Side-chain swaps in a minibinder for sulfhydrogenase 1 subunit gamma

The target is archaeal sulfhydrogenase 1 subunit gamma: MRFDSKIVENLKESPRVHIIRLSKPADFSFRPGQWVSVWCDDFVDETNKPVHRAFSIASYDDEPYLELCIARGTGLSAYLQDSPVGTVVHVDGPYGAFALKEGKKCLFIAGGVGISPFRPMIRQALNEGKQVLLIYSIRIPADYIYRKEFEALDHKNFKVVPTITVDHHYKTWEGEHGRIQSFLFRYYKKDFDVYLCGPLPMVEAVIEKLKEMKHPESRIFLDKWS

The starting binder: SEARAQDRLDQAVSEGQRFLQNSDDPDERRRMQDLLGAVARDRAAGATPKQAAAGMIRRIEAMLADPATPPPVKTLLKQQLLRLKLQ

In silico complex, binder last:
């Protein structure tokens, strides 16, 4: 589905990430784990063609907007972060094969903006009565996207374990410290469906650890940013 | 199982499609389009999901070994390979 949209909110969520909310048609639907293509007429390449970028959908299906977590980077992502409310954008989607599976226990392992597809997937999993563990790797506490929401989520089946990888400066941090593979054994259960989204070095290290722990490879699911 | 292979294949193809949405470089786009096209042709010719996944792996490995393959393509190819090699 292709439609015209506009930025309805642009919120600085962390030093490098904005939550950008786009208008959407009432009949737009998606499955948690999917992404949309976004472009602006005013942001073009050297051949005067609009630059497109893919973003995972971070909104819930009952929210009146599409929500995107946009790391600054360069190009269109930086342009969108600097764009005011009311900026016209074009959207095409949904796309993607990443989806929740049938297992009763979900382990979501996210790094950085890799949390984006997991926000709606976590709600889906909890609505289906599944157990959900979120392990969220970030560099520093200020990079914690959706912190207030996940820490306030009081559900018997939900637990969030944030970890910081640059830890020598943060005396008040009550989450984990270091790379996920160093502490995964404390939270791991063999019957998890494991979902991974984040930087390739993190994903590789966690998969290596899961193989050492004899986790079934058929229950490891990846989504990645290019 | 063939069902698992189909799931891995669909996700690797989706990663390639997502890369095409994010790439402005004609050479990067052509190389990824060629890879995805080969997978689609194998499936249309009757390759099972396991056979098409094996074919995709071989093509990815050849592309990774080619010094002319651009770095952004190599990064994606490593991600696709990681996914496809999960059993």
């Amino acid at each position: 589905m292709r439609f015209d949209s506009k930025i309805v909110e642009n919120l600085k969520e962390s030093p490098r990430v904005h939550i950008i909310r786009l208008s959407k048609p009432a009949d737009f639907s998606f499955r948690p784990g999917q992404w949309v293509s976004v472009w602006c007429d005013d942001f073009v390449d050297e051949t005067n063609k609009p630059v497109h970028r893919a973003f995972s959908i971070a909104s819930y299906d009952d929210e009146p907007y599409l929500e995107l977590c946009i790391a600054r980077g360069t190009g269109l992502s930086a342009y969108l972060q600097d764009s005011p409310v009311g900026t016209v954008v074009h959207v095409d989607g949904p796309y993607g094969a990443f989806a929740l599976k049938e297992g009763k226990k979900c382990l979501f392992i996210a790094g950085g903006v890799g949390i984006s597809p997991f926000r709606p997937m976590i709600r889906q999993a909890l609505n289906e009565g599944k157990q959900v563990l979120l392990i969220y790797s970030i560099r520093i506490p200020a990079d914690y996207i959706y912190r207030k929401e996940f820490e306030a989520l009081d559900h018997k089946n939900f637990k969030v374990v944030p970890t910081i990888t640059v830890d020598h400066h943060y005396k008040t941090w009550e989450g984990e410290h270091g790379r996920i593979q160093s502490f995964l054994f404390r939270y791991y259960k063999k019957d998890f469906d494991v979902y991974l989204c984040g930087p390739l070095p993190m994903v590789e290290a966690v998969i290596e650890k899961l193989k050492e722990m004899k986790h079934p490879e058929s229950r490891i699911f990846l989504d990645k940013w290019s | 199982s063939e069902a698992r292979a189909q799931d891995r294949l669909d996700q690797a193809v989706s990663e390639g499609q997502r890369f095409l949405q994010n790439s402005d470089d004609p050479d990067e786009r052509r190389r990824m389009q060629d890879l995805l096209g080969a997978v689609a042709r194998d499936r249309a010719a009757g390759a099972t999901p396991k056979q098409a996944a094996a074919g995709m792996i071989r093509r990815i490995e050849a592309m990774l070994a080619d010094p002319a393959t651009p770095p952004p393509v190599k990064t994606l190819l490593k991600q696709q390979l990681l996914r496809l090699k999960l059993q």

All structures and binding effects described here are computed predictions; none has been measured.

What happens on swapping glutamine 79 to tyrosine? The glutamine, in the binder's fourth helix, rests against target Leu200 and Lys224.

Result: A large predicted gain makes this variant the incumbent, the design that later swaps build on. Tyr79 keeps both contacts and adds hydrogen bonds to the target backbone at Gly198 and Leu200. Its broad ring probably covers the leucine and the lysine's hydrocarbon stem better than a polar amide can.

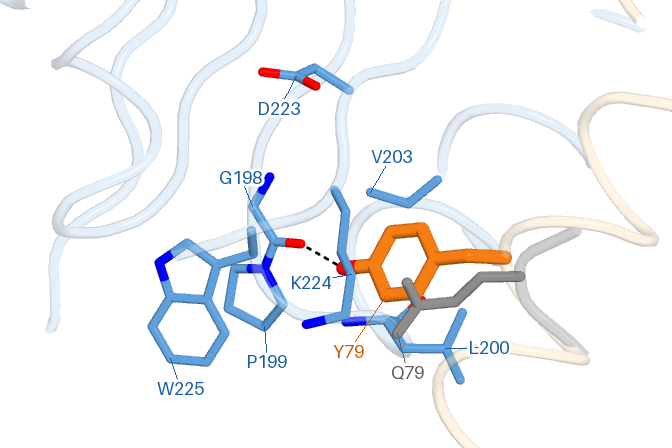
Glutamine 79 (gray) to tyrosine (orange), with target residues including Gly198, Leu200 and Lys224 in blue. In every panel, a dashed line is a polar contact in that particular model; the text follows the consensus of the predictions, so the two can differ.

How does leucine 82 to arginine fare? One helical turn further along, the leucine lies against target Ile207.

Result: The variant ranks far lower and is dropped. Arg82 only grazes Ile207, and binder Arg4 and Arg8 lose contacts with the target. A charged group is likely a poor replacement for leucine on this nonpolar surface.

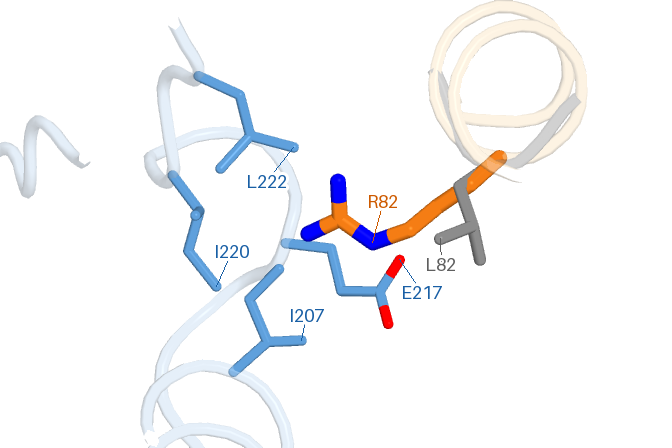
Leucine 82 to arginine near target Ile207 and Leu222, with the old binder overlaid on the new pose.

What about tyrosine 79 to phenylalanine? The tyrosine touches target Leu200 and Lys224 and hydrogen-bonds to the backbone of Gly198 and Leu200.

Result: The ranking hardly moves, so tyrosine stays. Phe79 loses the hydrogen bonds, retains the packing and reaches target Val203. This suggests that the ring matters more than the hydroxyl.

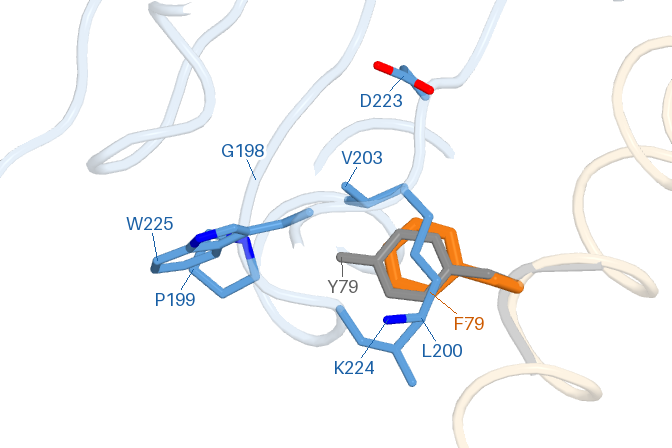
Tyrosine 79 to phenylalanine beside target Leu200, Val203 and Lys224.

And tyrosine 79 to histidine, replacing the same ring between target Leu200 and Lys224?

Result: This swap is expected to reduce affinity and is not kept. His79 touches both residues, plus target Leu222 and Asp223, but lacks the backbone hydrogen bonds, and binder Arg18 loses its salt bridge to Asp223. Since phenylalanine manages without those hydrogen bonds, histidine's smaller, more polar ring is the likelier cause.

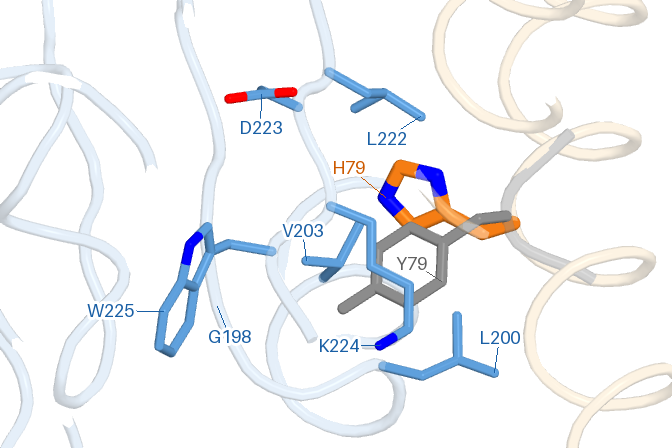
Tyrosine 79 to histidine among target Leu200, Leu222, Asp223 and Lys224.

What does serine 14 to glutamine do? The serine, in the binder's first helix, just brushes target Trp35, Gly96 and Ala97.

Result: By the model, the variant is less likely to bind, so serine remains. Gln14 sits against Ala97 and hydrogen-bonds to its backbone. These added contacts do not explain the loss.

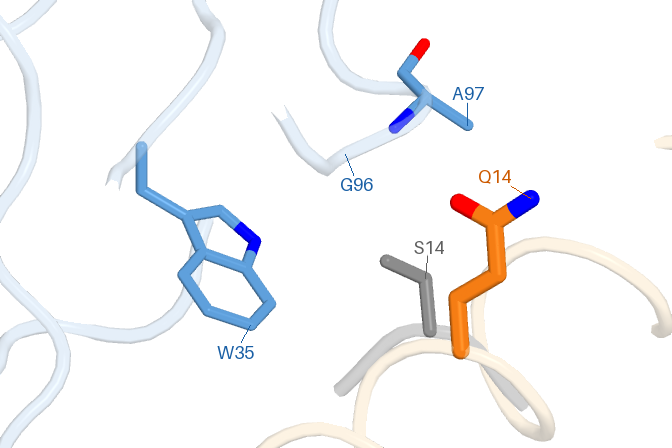
Serine 14 to glutamine near target Trp35, Gly96 and Ala97.

How does glutamine 21 to valine compare? This first-helix glutamine leans on target Trp35 and hydrogen-bonds to Ser37.

Result: The variant ranks far higher and becomes the incumbent. Val21 gives up the hydrogen bond and nestles among target Trp35, His52, Arg53 and Ala54. A compact nonpolar side chain probably fits this patch better. Other contacts shift too: binder Glu15 gains a hydrogen bond, while binder Arg18 loses its salt bridge to target Asp223.

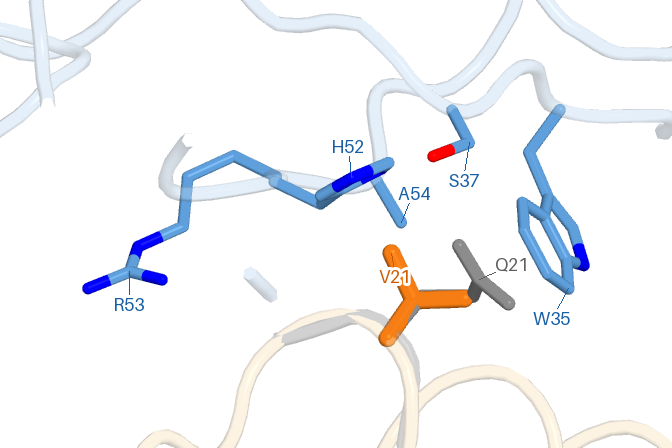
Glutamine 21 to valine among target Trp35, Ser37, His52, Arg53 and Ala54.

What follows from glutamate 15 to methionine? The glutamate, also in the first helix, touches target Lys224 and hydrogen-bonds to its backbone.

Result: The swap is expected to enhance affinity and joins Tyr79 and Val21 in the incumbent. Met15 and binder Leu82 now both meet target Leu222, and binder Leu86 reaches target Ile207. This larger hydrophobic cluster seems to outweigh the hydrogen bonds lost here and at binder Arg8 and Arg83.

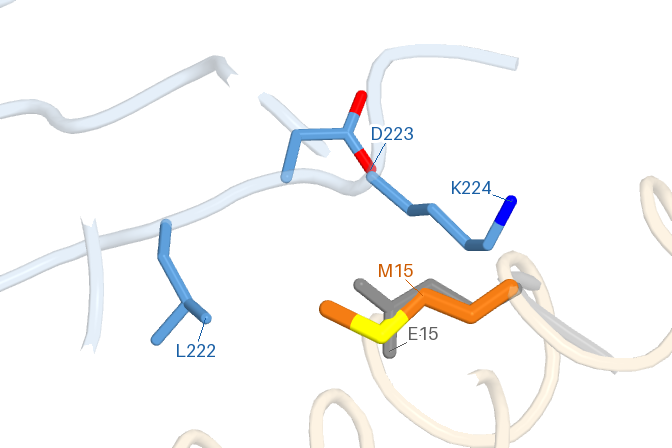
Glutamate 15 to methionine beside target Leu222, Asp223 and Lys224.

What is the effect of arginine 18 to glutamine? From the first helix, the arginine contacts target Trp35, Ala54 and Ser226, and hydrogen-bonds to Ser56 and the Trp225 backbone.

Result: Predicted binding is about level, and arginine stays. Gln18 still touches Trp35 and Ala54 but makes neither hydrogen bond, while binder Met15 picks up target Lys224. The arginine's polar contacts apparently add little net benefit.

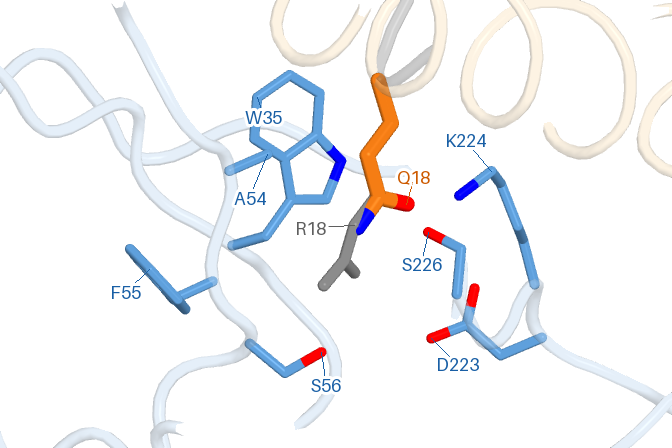
Arginine 18 to glutamine near target Trp35, Ala54, Ser56 and Ser226.

How about asparagine 22 to leucine? This first-helix asparagine lies against target Arg53, bonds to it through a backbone group, and hydrogen-bonds to the backbone of target Ala54 and Ser226.

Result: A large predicted loss leaves the incumbent in place. Leu22 touches Arg53 and Ala54, but the hydrogen bonds vanish, as does the salt bridge from binder Asp24 to Arg53. This spot probably needs a polar partner for the target's exposed backbone.

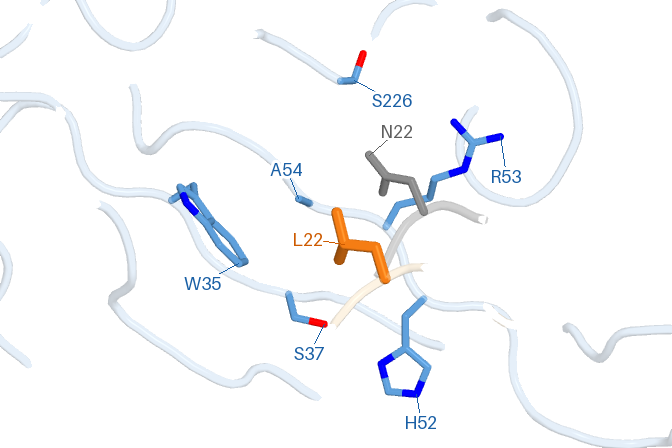
Asparagine 22 to leucine beside target Arg53, Ala54 and Ser226.

Where does glutamine 87 to arginine rank? The binder's terminal residue makes only glancing contact with target Glu217 and Ser218.

Result: It ranks alongside the incumbent and is not adopted. Arg87 is just as loosely engaged and forms no salt bridge with Glu217, so the position is probably too peripheral to matter much.

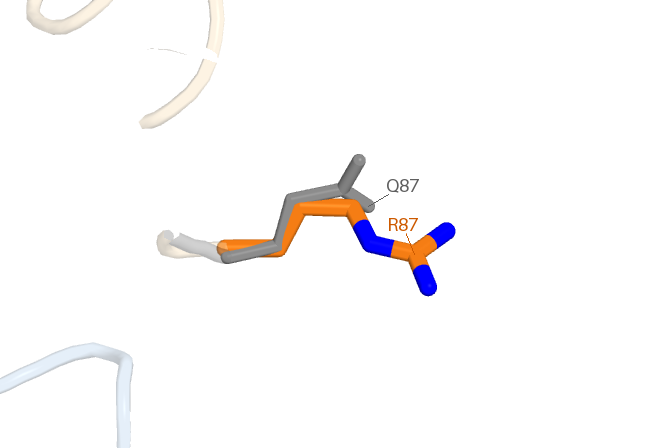
Glutamine 87 to arginine, with no target residue close enough to draw.

What comes of arginine 83 to alanine? In the fourth helix, the arginine rests on target Leu222.

Result: Expected affinity is essentially unchanged, and arginine is retained. Ala83 still reaches Leu222, and binder Arg8 regains hydrogen bonds to the target backbone at Glu217 and Ile220. The long charged side chain appears dispensable.

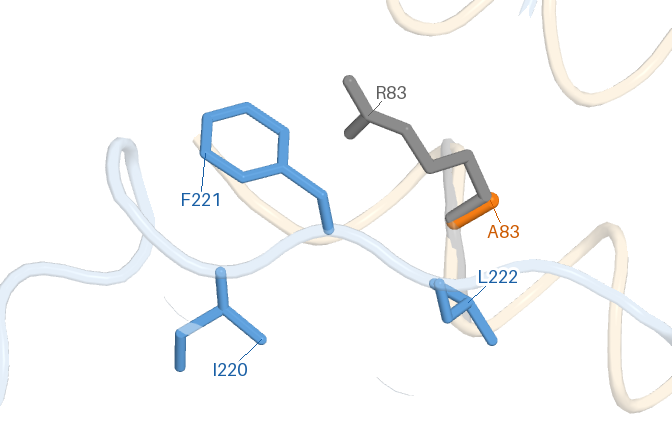
Arginine 83 to alanine near target Ile220, Phe221 and Leu222.

And arginine 83 to methionine, at that same contact with target Leu222?

Result: Another near tie keeps the incumbent as it is. Met83 spans target Phe221 and Leu222, and binder Arg8 again recovers its hydrogen bonds, but binder Leu82 parts from Leu222. The position seems tolerant of quite different side chains.

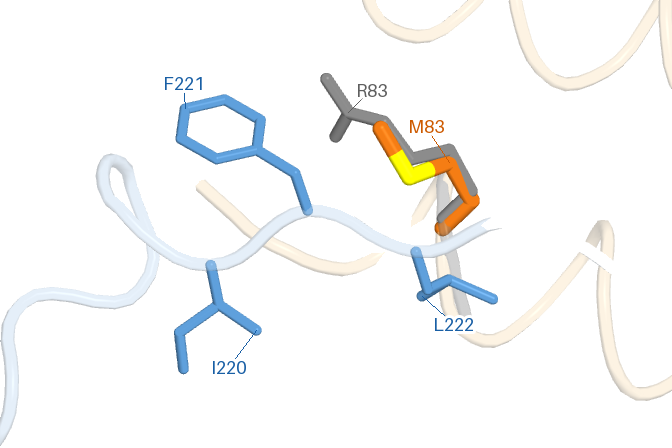
Arginine 83 to methionine near target Ile220, Phe221 and Leu222.

What does leucine 82 to arginine do with Val21 and Met15 in the binder? The leucine now touches both Ile207 and Leu222 on the target.

Result: The variant ranks lower, so leucine stays. Arg82 forms a salt bridge with target Glu217, but leaves both nonpolar partners and approaches the positive charge of target Lys211. Binder Met15 also loses Leu222. The new ion pair probably cannot repay the disrupted hydrophobic cluster.

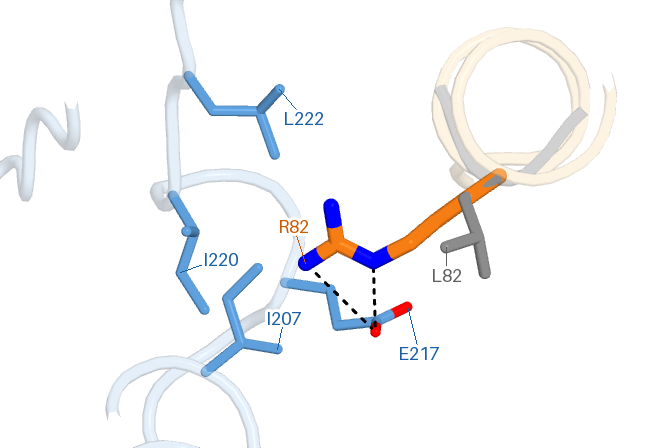
Leucine 82 to arginine near target Ile207, Glu217 and Leu222, with the old binder overlaid on the new pose.

How does tyrosine 79 to arginine fare? The tyrosine still sits against target Leu200 and Lys224, bonded to the backbone of Gly198 and Leu200.

Result: The model finds this variant far less likely to bind, and it is set aside. Arg79 touches target Leu200 and Trp225, loses the hydrogen bonds and puts a positive charge near Lys224. Repulsion and the missing ring plausibly both contribute.

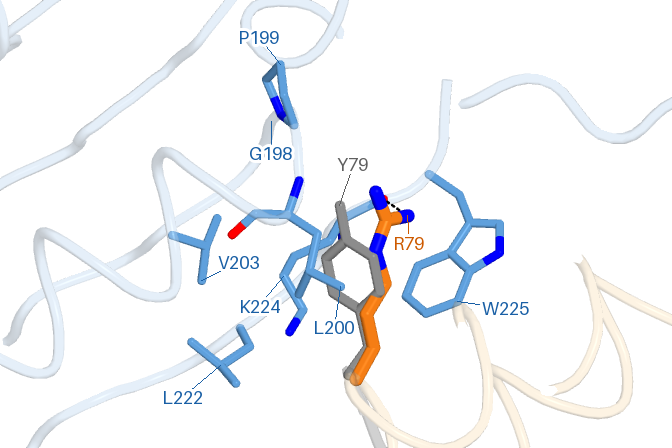
Tyrosine 79 to arginine beside target Leu200, Lys224 and Trp225.

What happens with tyrosine 79 to phenylalanine in the present incumbent, starting from those same tyrosine contacts?

Result: There is no clear predicted change, and tyrosine is kept. Phe79 holds target Leu200 and Lys224 without hydrogen bonds, again suggesting that the hydroxyl is optional.

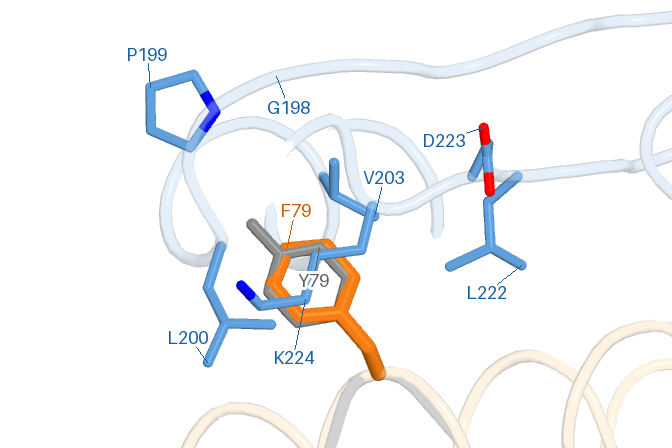
Tyrosine 79 to phenylalanine near target Gly198, Leu200 and Lys224.

What about tyrosine 79 to tryptophan, placing a double ring where the tyrosine meets target Leu200 and Lys224?

Result: The two rank about equally, so the incumbent stands. Trp79 loses the backbone hydrogen bonds, keeps both packing partners and extends to target Val203, Leu222 and Asp223. A six-membered aromatic ring may already capture most of what this site offers.

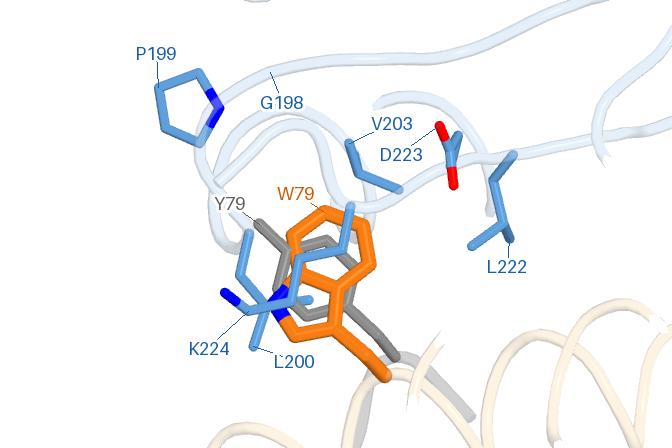
Tyrosine 79 to tryptophan among target Leu200, Val203, Leu222 and Lys224.

The best design overall combines glutamine 79 to tyrosine, glutamine 21 to valine and glutamate 15 to methionine. It ranks far higher than the start, and its interface is predicted with confidence.

Its sequence: SEARAQDRLDQAVSMGQRFLVNSDDPDERRRMQDLLGAVARDRAAGATPKQAAAGMIRRIEAMLADPATPPPVKTLLKYQLLRLKLQ

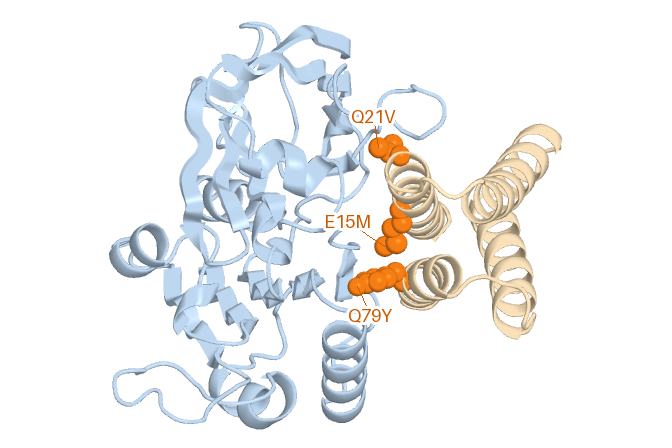
The final complex, with the target pale blue, the binder pale orange and the side chains that differ from the start as orange spheres.

What does this target want from a binder? The predictions favor nonpolar cover on three patches. Against target Leu200 and Lys224, binder position 79 does best with a large aromatic residue: tyrosine, phenylalanine or tryptophan. Against target Trp35 and Ala54, position 21 prefers compact valine to glutamine. Around target Ile207 and Leu222, binder Met15 and Leu82 supply hydrophobic packing. The predictions also favor a polar anchor, binder Asn22, bonded to the target backbone. Binder positions 18, 83 and 87 tolerate the swaps tried.

The choices to avoid, by the model, are arginine at binder positions 79 and 82, histidine or glutamine at 79, leucine at 22 and glutamine at 14. An added hydrogen bond or salt bridge does not by itself raise predicted affinity, especially when it displaces nonpolar packing.